# Mutating an antibody against a bacterial GxxExxY protein

Target, a bacterial GxxExxY protein (residues unprefixed): MILYTEIMIQIIQAKLSYKLVGLCFQVHNELGRFCREKQYSDLLETLLLEYNIRFHKEVFIDNETRSNKPDYIIEDTIIIDLKAKRVITKEDYYQMQRYLKNSNIQLGIIVNFRDSFLKPKRVINTSFNHS

Starting antibody Fv (H: heavy, L: light, each numbered sequentially): VH: QVQLVQSGAEVKKPGSSVKVSCKASGYTISKGILHWVRQAPGQGLEWIGYIDLRFHEIEYNQKFKDKATITADESTNTAYMELSSLRSEDTAVYYCARLSYRGGYWGQGTLVTVSS VL: DIQMTQSPSTLSASVGDRVTITCSASSSIYYLHWYQQKPGKAPKLLIYTTTTLESGVPARFSGSGSGTEFTLTISSLQPDDFATYYCHQITSDTVTFGQGTKVEVK

In silico complex, binder last:
Amino acid sequence: MILYTEIMIQIIQAKLSYKLVGLCFQVHNELGRFCREKQYSDLLETLLLEYNIRFHKEVFIDNETRSNKPDYIIEDTIIIDLKAKRVITKEDYYQMQRYLKNSNIQLGIIVNFRDSFLKPKRVINTSFNHS
Amino acid sequence: QVQLVQSGAEVKKPGSSVKVSCKASGYTISKGILHWVRQAPGQGLEWIGYIDLRFHEIEYNQKFKDKATITADESTNTAYMELSSLRSEDTAVYYCARLSYRGGYWGQGTLVTVSS
Amino acid sequence: DIQMTQSPSTLSASVGDRVTITCSASSSIYYLHWYQQKPGKAPKLLIYTTTTLESGVPARFSGSGSGTEFTLTISSLQPDDFATYYCHQITSDTVTFGQGTKVEVK
């Protein structure tokens, strides 16, 4: 019962995350590693539209971070966070987990464009409600 | 500027096949999705299918999946659509188009006339 | 499969008229595009993502709507606007067009 539904959900998110990560590699290849986050996000938005991938920006206000930088919600099923900094920290993972829980989204992806080779980080919402 | 230039008009006999080409300039066909659409004389627009070279997807409208074959050649930046087992009902202008949430850019169209 | 139905199929109008064309979807869609087509020509994009005018499109054209109901409006019809208009939607697996609305001289 539950297994078949979970397999189908994983397949759908795997396909979308594969495409999304592929577009992030294209952004990294075109812009290199020393651009600002907005430059990466502007190009990613263009590619999302060209590949018929719906998205919208969310502003997550959080007392712990005081950041209001928008995260992207992709097809209402994936949150992606674009970074251009030296290292991804555990605070970045905690922030993503809060976004996932507050929005009831199953999968988050953190992408740091400063890396020489892009290494997207997957974050799974362990509290995700399938209903 | 994005341009899609299609091959010239074709006159074909029933039962034969035709291959229409669509050469892109101003973008690389592997960086977007290319669609094929037809328009019979005096009729509306009818979607045939698409090719996505980056993610290796080809999808067809169910009506056309035994009629049309979509391919592409990245080295020449050209997409192709082959129509098989032509019938007089296949007489139409065939367009390639880049259709996305950003809207669309269309080729000039290729008239395929099927007559005995 | 999402069905797109335009209304009206044919519209007779005079220069200066306000023209309204509607497009109904059989289920909710996210974005809708509008195209203009003249005889012997490929469709030309007018409006994308429901409300955004394509570069070079006159301001007399506007789009609105959401969910299943969408509208193209021409505020003051000009001689260049006599044409056929199509609505168009894309999902991940399908593309559909409305059947067209021909705007012709009264």
């Amino acid at each position: 019962m539950i297994l078949y539904t979970e397999i189908m959900i994983q397949i759908i998110q795997a396909k979308l995350s594969y495409k999304l990560v592929g577009l992030c590699f294209q952004v990294h290849n075109e812009l290199g590693r020393f651009c600002r986050e907005k430059q990466y996000s502007d190009l990613l938005e263009t590619l999302l539209l060209e590949y018929n991938i719906r998205f919208h920006k969310e502003v997550f206000i959080d007392n712990e971070t005081r950041s209001n930088k928008p995260d992207y919600i992709i097809e209402d099923t994936i949150i992606i966070d674009l970074k251009a900094k030296r290292v991804i920290t555990k605070e970045d993972y905690y922030q993503m987990q809060r976004y996932l829980k507050n929005s009831n989204i199953q999968l988050g992806i953190i992408v740091n464009f400063r890396d020489s080779f892009l290494k997207p980080k997957r974050v799974i919402n362990t509290s995700f409600n399938h209903s | 500027q994005v341009q899609l230039v299609q091959s010239g008009a074709e006159v074909k006999k029933p039962g034969s096949s035709v291959k229409v080409s669509c050469k892109a300039s101003g973008y690389t066909i592997s960086k977007g999705i290319l669609h094929w659409v037809r328009q019979a004389p005096g009729q509306g627009l009818e979607w045939i299918g698409y090719i996505d070279l980056r993610f290796h997807e080809i999808e067809y409208n169910q009506k056309f999946k035994d009629k049309a074959t979509i391919t592409a050649d990245e080295s020449t930046n050209t997409a192709y659509m082959e129509l098989s087992s032509l019938r007089s009902e296949d007489t139409a202008v065939y367009y390639c188009a880049r259709l996305s949430y950003r809207g669309g850019y269309w080729g000039q169209g290729t008239l395929v006339t099927v007559s005995s | 499969d999402i069905q797109m139905t335009q209304s009206p199929s044919t519209l007779s109008a005079s220069v200066g008229d306000r023209v309204t064309i509607t497009c109904s979807a059989s289920s909710s869609i996210y974005y809708l595009h509008w195209y203009q087509q003249k005889p012997g020509k490929a469709p030309k994009l007018l409006i994308y993502t429901t409300t955004t005018l394509e570069s070079g499109v006159p301001a007399r054209f506007s789009g609105s709507g959401s969910g299943t109901e969408f509208t193209l409006t021409i505020s003051s019809l000009q001689p260049d606007d006599f044409a056929t208009y199509y609505c168009h939607q894309i999902t991940s697996d399908t593309v559909t067009f409305g059947q067209g609305t021909k705007v012709e001289v009264k």

All structures and binding changes here are computed predictions, not laboratory measurements.

## Round 1: H:Tyr101Asn

What happens when a CDR-H3 ring becomes a small amide?

Result: Predicted affinity increases, and this becomes the running best. Asparagine gives up packing against target Asn52, Ile53 and Arg54 but keeps the backbone hydrogen bonds to Leu49 and Asn52. Although H:Gly32 loses its bond to Tyr51, L:Ser92 now bonds with Asn52, L:Tyr31 meets Leu49 and H:Arg102 reaches Thr46. The smaller residue may let its neighbours approach.

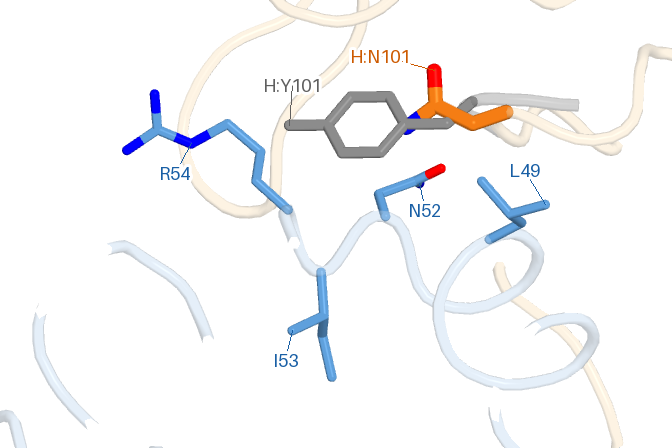
H:Tyr101Asn beside Leu49, Asn52, Ile53 and Arg54, with the old side chain gray, the new orange and the target blue. Dashes in these pictures mark polar contacts in a single prediction; the description keeps to bonds found in a majority of the models.

## Round 2: H:Leu99Tyr

How does tyrosine fare at this CDR-H3 position?

Result: It scores far below the running best. Leucine only grazes Asn52, and the mutant cannot be placed reliably, so contacts leave the drop unexplained.

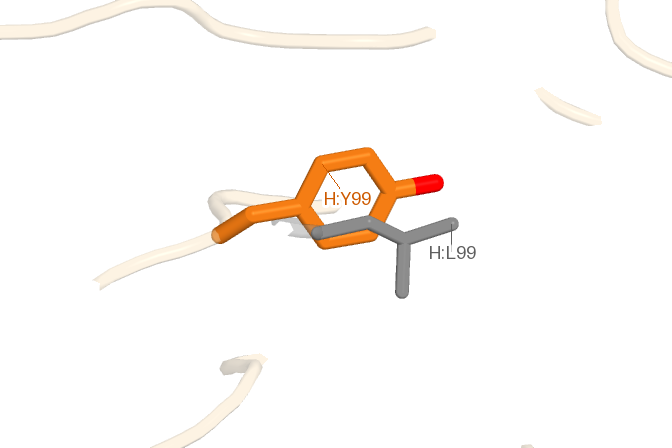
H:Leu99Tyr, with no target residue near enough to draw.

## Round 3: H:Phe55Thr + H:Leu99His

What if hydrophobic residues in CDR-H2 and CDR-H3 turn polar?

Result: Predicted affinity decreases sharply, and no dependable pose emerges. H:Phe55 normally lies against Tyr18, Lys19, Leu23 and Tyr51, a surface threonine probably cannot cover, but either mutation could be responsible.

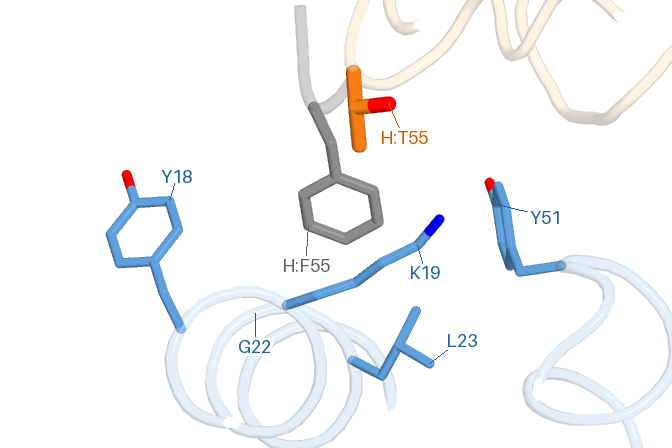
H:Phe55Thr with Tyr18, Lys19, Gly22, Leu23 and Tyr51.

## Round 4: H:Arg54Leu

What does trading a CDR-H2 charge for leucine do?

Result: The modelled interface improves, and the mutation is kept. Leucine forfeits arginine's hydrogen bond to Gln26 yet still rests against Gln26 and Tyr51. H:Gly32 regains its bond to Tyr51, and H:Phe55 reaches Gly22. Compact packing seems more valuable here than the polar contact.

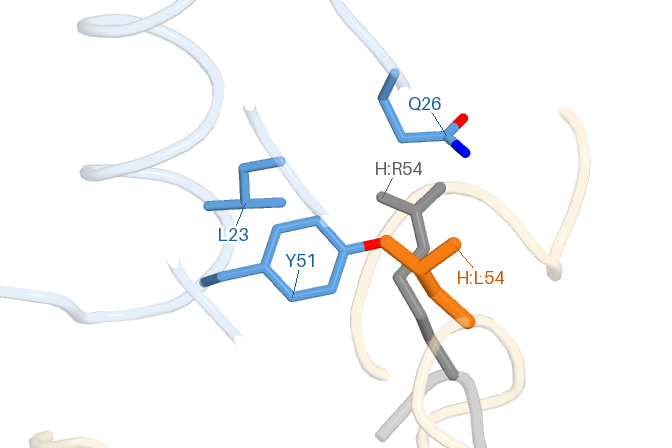
H:Arg54Leu with Leu23, Gln26 and Tyr51.

## Round 5: L:Tyr31Leu

How does leucine compare with this CDR-L1 tyrosine?

Result: It scores about level, and the running best stays. Packing against Leu49 dwindles to a glancing touch, suggesting that this contact contributes little.

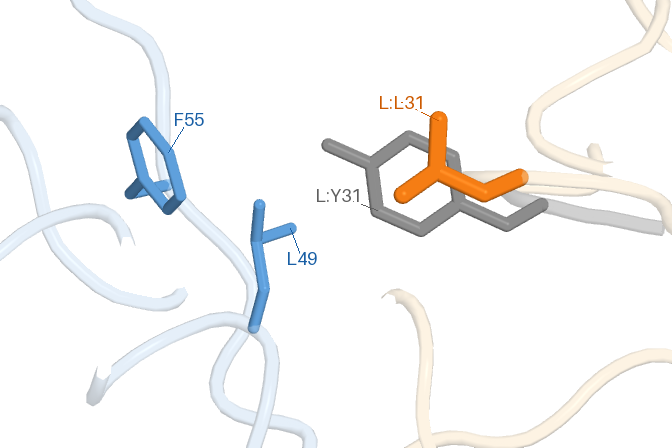
L:Tyr31Leu with Leu49 and Phe55.

## Round 6: H:Ile33Lys + L:Tyr30Arg

What follows from adding positive charges to CDR-H1 and CDR-L1?

Result: The pair is predicted to impair binding severely. H:Lys33 loses isoleucine's packing with Tyr51 and sits near Lys19, which probably repels it. L:Arg30 stays against Arg54, also positive, and bonds to the Phe55 backbone instead of His56. Their effects cannot be separated.

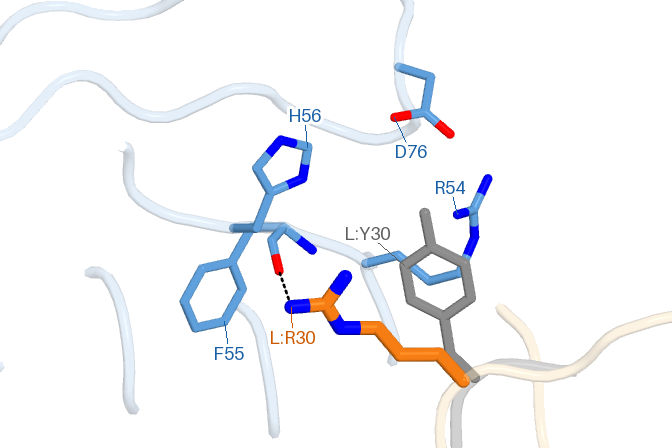
L:Tyr30Arg with Arg54, Phe55, His56 and Asp76.

## Round 7: H:Gly32Trp + H:Arg98Asp

What about enlarging a CDR-H1 glycine while reversing a CDR-H3 charge?

Result: The design is far inferior by the score, and its placement is uncertain. In the running best, H:Gly32 hydrogen-bonds to Tyr51 through its backbone and H:Arg98 forms a salt bridge with Glu50. Tryptophan may crowd the former site, while aspartate may repel Glu50.

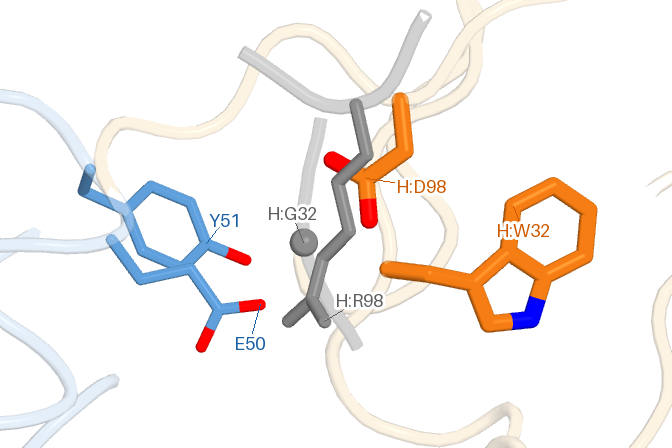
H:Gly32Trp + H:Arg98Asp with Glu50 and Tyr51.

## Round 8: L:Tyr30Lys + L:Tyr31Ser

What if neighbouring CDR-L1 tyrosines become lysine and serine?

Result: Predicted affinity decreases steeply. The original rings lie against Arg54 and Leu49, and L:Tyr30 bonds to His56. Lost packing or repulsion from Arg54 could matter, but the mutant offers no trustworthy pose to check.

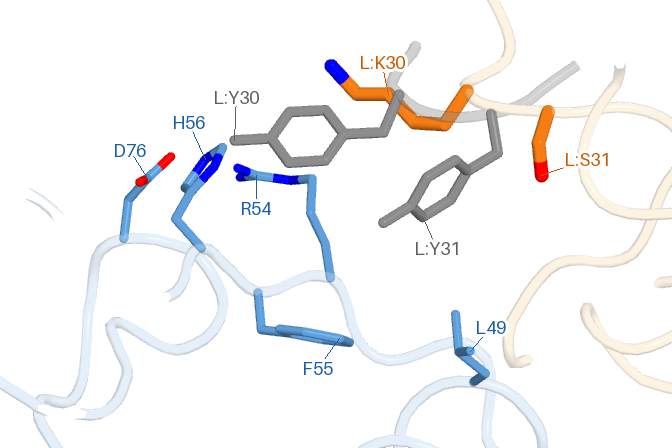
L:Tyr30Lys + L:Tyr31Ser with Leu49, Arg54, Phe55, His56 and Asp76.

## Round 9: H:Phe55Leu + L:Tyr30Phe

How do conservative swaps in CDR-H2 and CDR-L1 fare?

Result: The modelled interface deteriorates greatly. H:Phe55 spans Tyr18, Lys19, Gly22, Leu23 and Tyr51, whereas leucine reaches only Lys19. L:Phe30 loses the hydrogen bond to His56 but packs against it and Arg54. The heavy-chain loss looks likelier to matter, though it is not isolated.

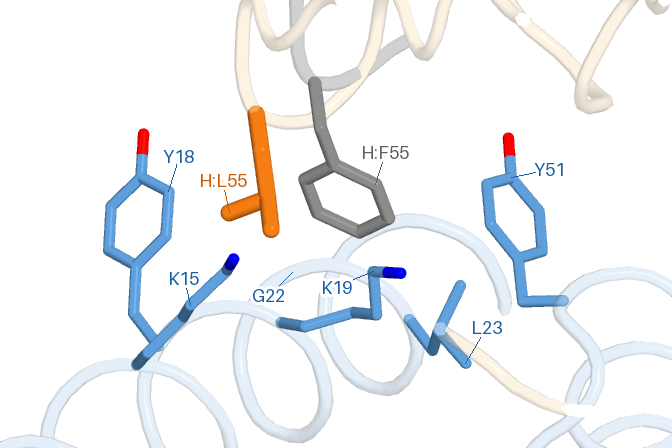
H:Phe55Leu with Tyr18, Lys19, Gly22, Leu23 and Tyr51.

## Round 10: H:Phe55Met

What does flexible methionine do at the same CDR-H2 position?

Result: It scores far below the running best. Methionine touches Lys15, Tyr18 and Lys19 but abandons Gly22, Leu23 and Tyr51. Lys19 switches its salt bridge from H:Glu57 to H:Asp52, H:Leu54 leaves Gln26, and L:Ser92 loses its bond to Asn52. This helical surface apparently needs the ring's shape as well as its hydrophobicity.

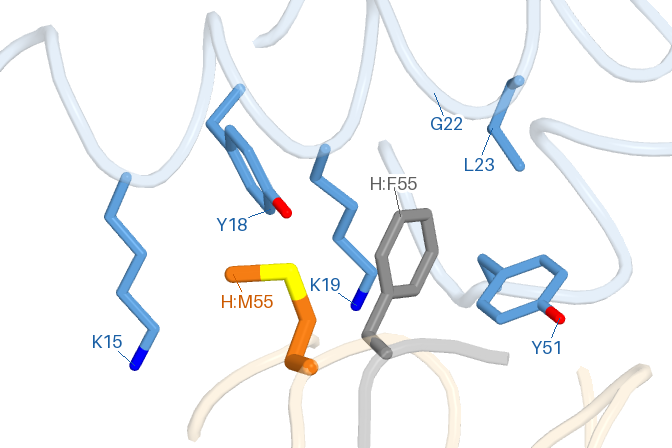
H:Phe55Met with Lys15, Tyr18, Lys19, Leu23 and Tyr51.

## Round 11: H:Ser30Met + L:Ser92Gln

What happens when serines in CDR-H1 and CDR-L3 become longer residues?

Result: Predicted affinity is essentially unchanged, and neither mutation is kept. H:Met30, like serine, hardly reaches Tyr51. L:Gln92 retains the backbone bond with Asn52 and adds packing against Ile53, without evident net benefit.

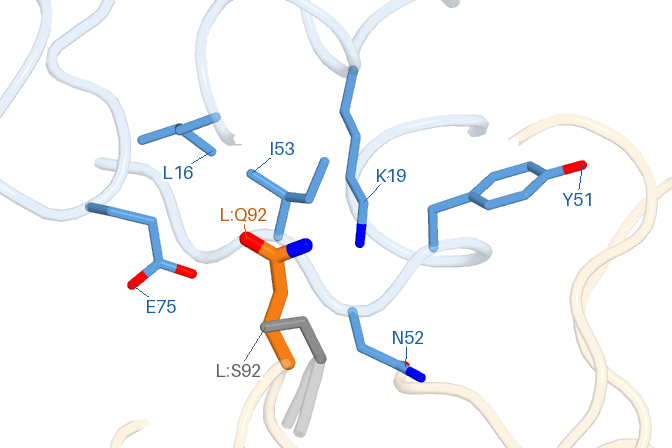
L:Ser92Gln with Leu16, Lys19, Asn52 and Ile53.

## Round 12: H:Ser100Tyr

What if a small CDR-H3 residue becomes aromatic?

Result: The mutation is predicted to impair binding. Tyrosine adds Leu49 to serine's contact with Glu50, but the antibody shifts. New contacts, including a bond from H:Asp52 to Tyr51, apparently fail to offset H:Gly32 losing Tyr51 and H:Leu54 losing Gln26 and Tyr51.

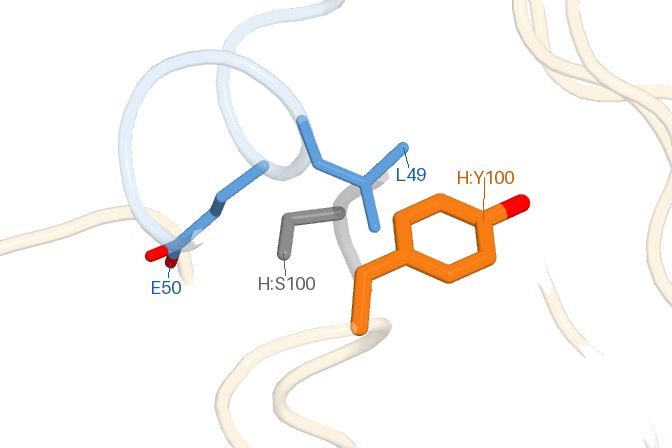
H:Ser100Tyr with Leu49 and Glu50, the old binder overlaid on the new pose.

## Round 13: H:Ser100Lys

How does lysine fare there, beside Glu50?

Result: It is inferior by the score. Lysine hydrogen-bonds to Asn52 and the Leu49 backbone rather than pairing with Glu50. The pose moves, and H:Asn101 loses its backbone bonds to those same partners. Both replacements suggest that this position has little spare room.

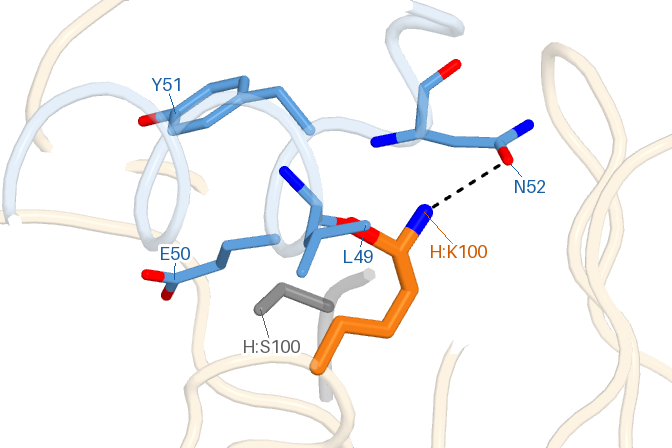
H:Ser100Lys with Leu49, Glu50, Tyr51 and Asn52, the old binder overlaid on the new pose.

## Round 14: H:Asn101Leu

What if the CDR-H3 amide turns hydrophobic?

Result: The modelled interface deteriorates. Leucine keeps the backbone bonds and restores tyrosine's packing against Asn52, Ile53 and Arg54. However, asparagine's side-chain bond to Asn52 disappears, and H:Arg102 loses Leu49 and its salt bridge with Glu50. A compact polar residue seems to suit this loop better than leucine or tyrosine.

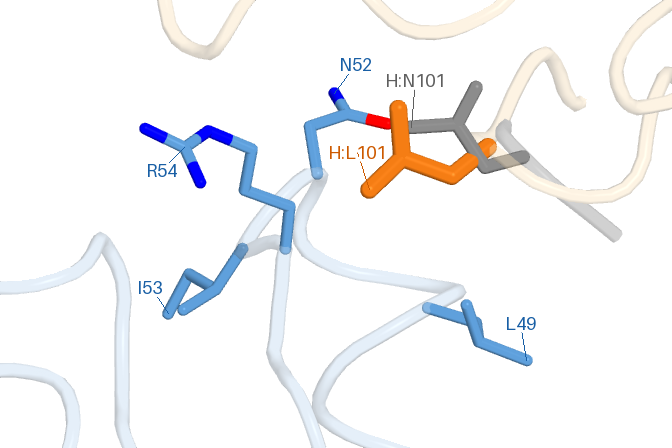
H:Asn101Leu with Leu49, Asn52, Ile53 and Arg54.

## Round 15: L:Tyr30Trp + L:Ser92Met

What do larger hydrophobic residues in CDR-L1 and CDR-L3 do?

Result: Predicted affinity increases, and both mutations join the running best. Tryptophan loses tyrosine's bond to His56 but spreads across Arg54, Phe55, His56, Glu75 and Asp76. Methionine keeps the backbone bond with Asn52 and adds Leu16, Lys19 and Ile53. L:Tyr31 and L:Thr91 also meet Arg54. Broader packing probably explains the gain, though neither mutation can be credited alone.

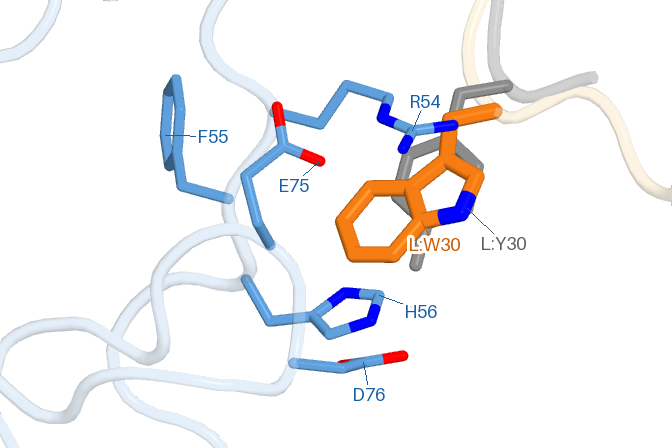
L:Tyr30Trp with Arg54, Phe55, His56, Glu75 and Asp76.

## Round 16: L:Ile90Arg + L:Asp93Pro

How does CDR-L3 respond to arginine and proline?

Result: The pair scores far below the running best. Arginine keeps isoleucine's packing with Asn52 and adds hydrogen bonds to it and Leu49, while proline loses a marginal touch on Lys15. The antibody shifts, breaking the H:Glu57 salt bridge with Lys15 and the H:Asn101 backbone bond with Leu49. Either arginine's length or proline's rigidity might cause this.

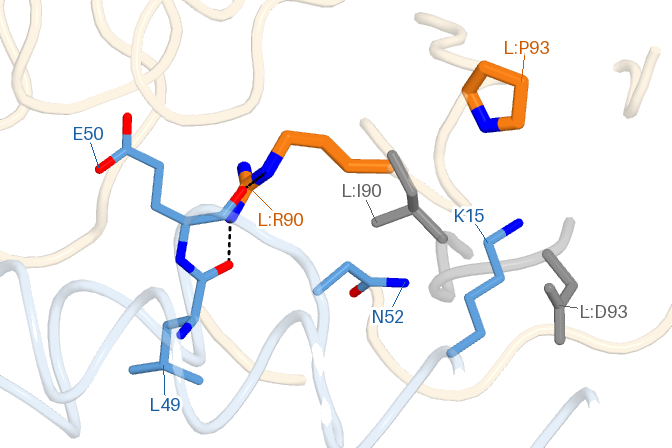
L:Ile90Arg + L:Asp93Pro with Lys15, Leu49, Glu50 and Asn52.

## Round 17: H:Arg98Asn + H:Arg102Pro

What if both CDR-H3 arginines become neutral?

Result: Predicted affinity decreases greatly. Their salt bridges with Glu50 give way to a hydrogen bond from H:Asn98. Proline only skims Leu49, where arginine covers Thr46, Leu49 and Glu50, and H:Asn101 loses its backbone bonds. Lost charge pairing and a distorted loop are both plausible causes.

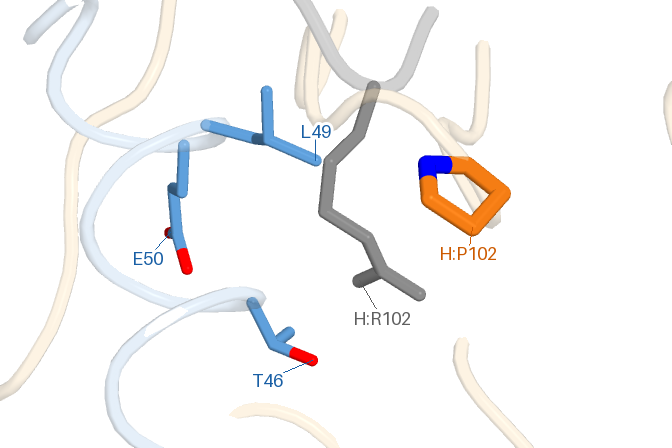
H:Arg102Pro with Thr46, Leu49 and Glu50.

## H:Arg54Leu + H:Tyr101Asn + L:Tyr30Trp + L:Ser92Met

The overall best carries these mutations from rounds 1, 4 and 15. It scores far above the starting antibody, and its interface is predicted with confidence.

Final sequence: VH: QVQLVQSGAEVKKPGSSVKVSCKASGYTISKGILHWVRQAPGQGLEWIGYIDLLFHEIEYNQKFKDKATITADESTNTAYMELSSLRSEDTAVYYCARLSNRGGYWGQGTLVTVSS VL: DIQMTQSPSTLSASVGDRVTITCSASSSIWYLHWYQQKPGKAPKLLIYTTTTLESGVPARFSGSGSGTEFTLTISSLQPDDFATYYCHQITMDTVTFGQGTKVEVK

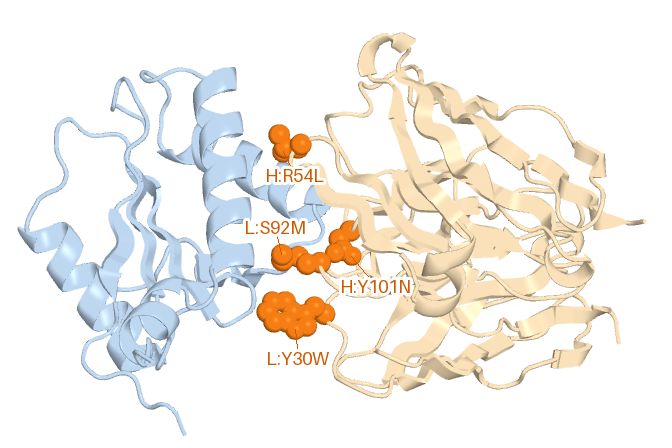
The whole final complex, target pale blue and binder pale orange, with mutated side chains as orange spheres.

## What this target wants

The predictions favor a binder centred on the target stretch from Leu49 to Asn52. Around Tyr51, they favor aromatic H:Phe55, aliphatic H:Leu54, and retaining H:Ile33 and tiny H:Gly32. Small H:Ser100 and polar H:Asn101 suit the loop that bonds to Leu49 and Asn52. Positive H:Arg98 and H:Arg102 pair with Glu50, and negative H:Glu57 with Lys15 and Lys19. On the light chain, broad L:Trp30 and hydrophobic L:Met92 together extend the packing.

The predictions disfavor removing the H:Phe55 ring, enlarging H:Ser100 or replacing H:Leu99 with tyrosine. Paired mutations also caution against placing like charges beside Lys19, Glu50 or Arg54. Added bulk is best avoided wherever it displaces the central backbone bonds.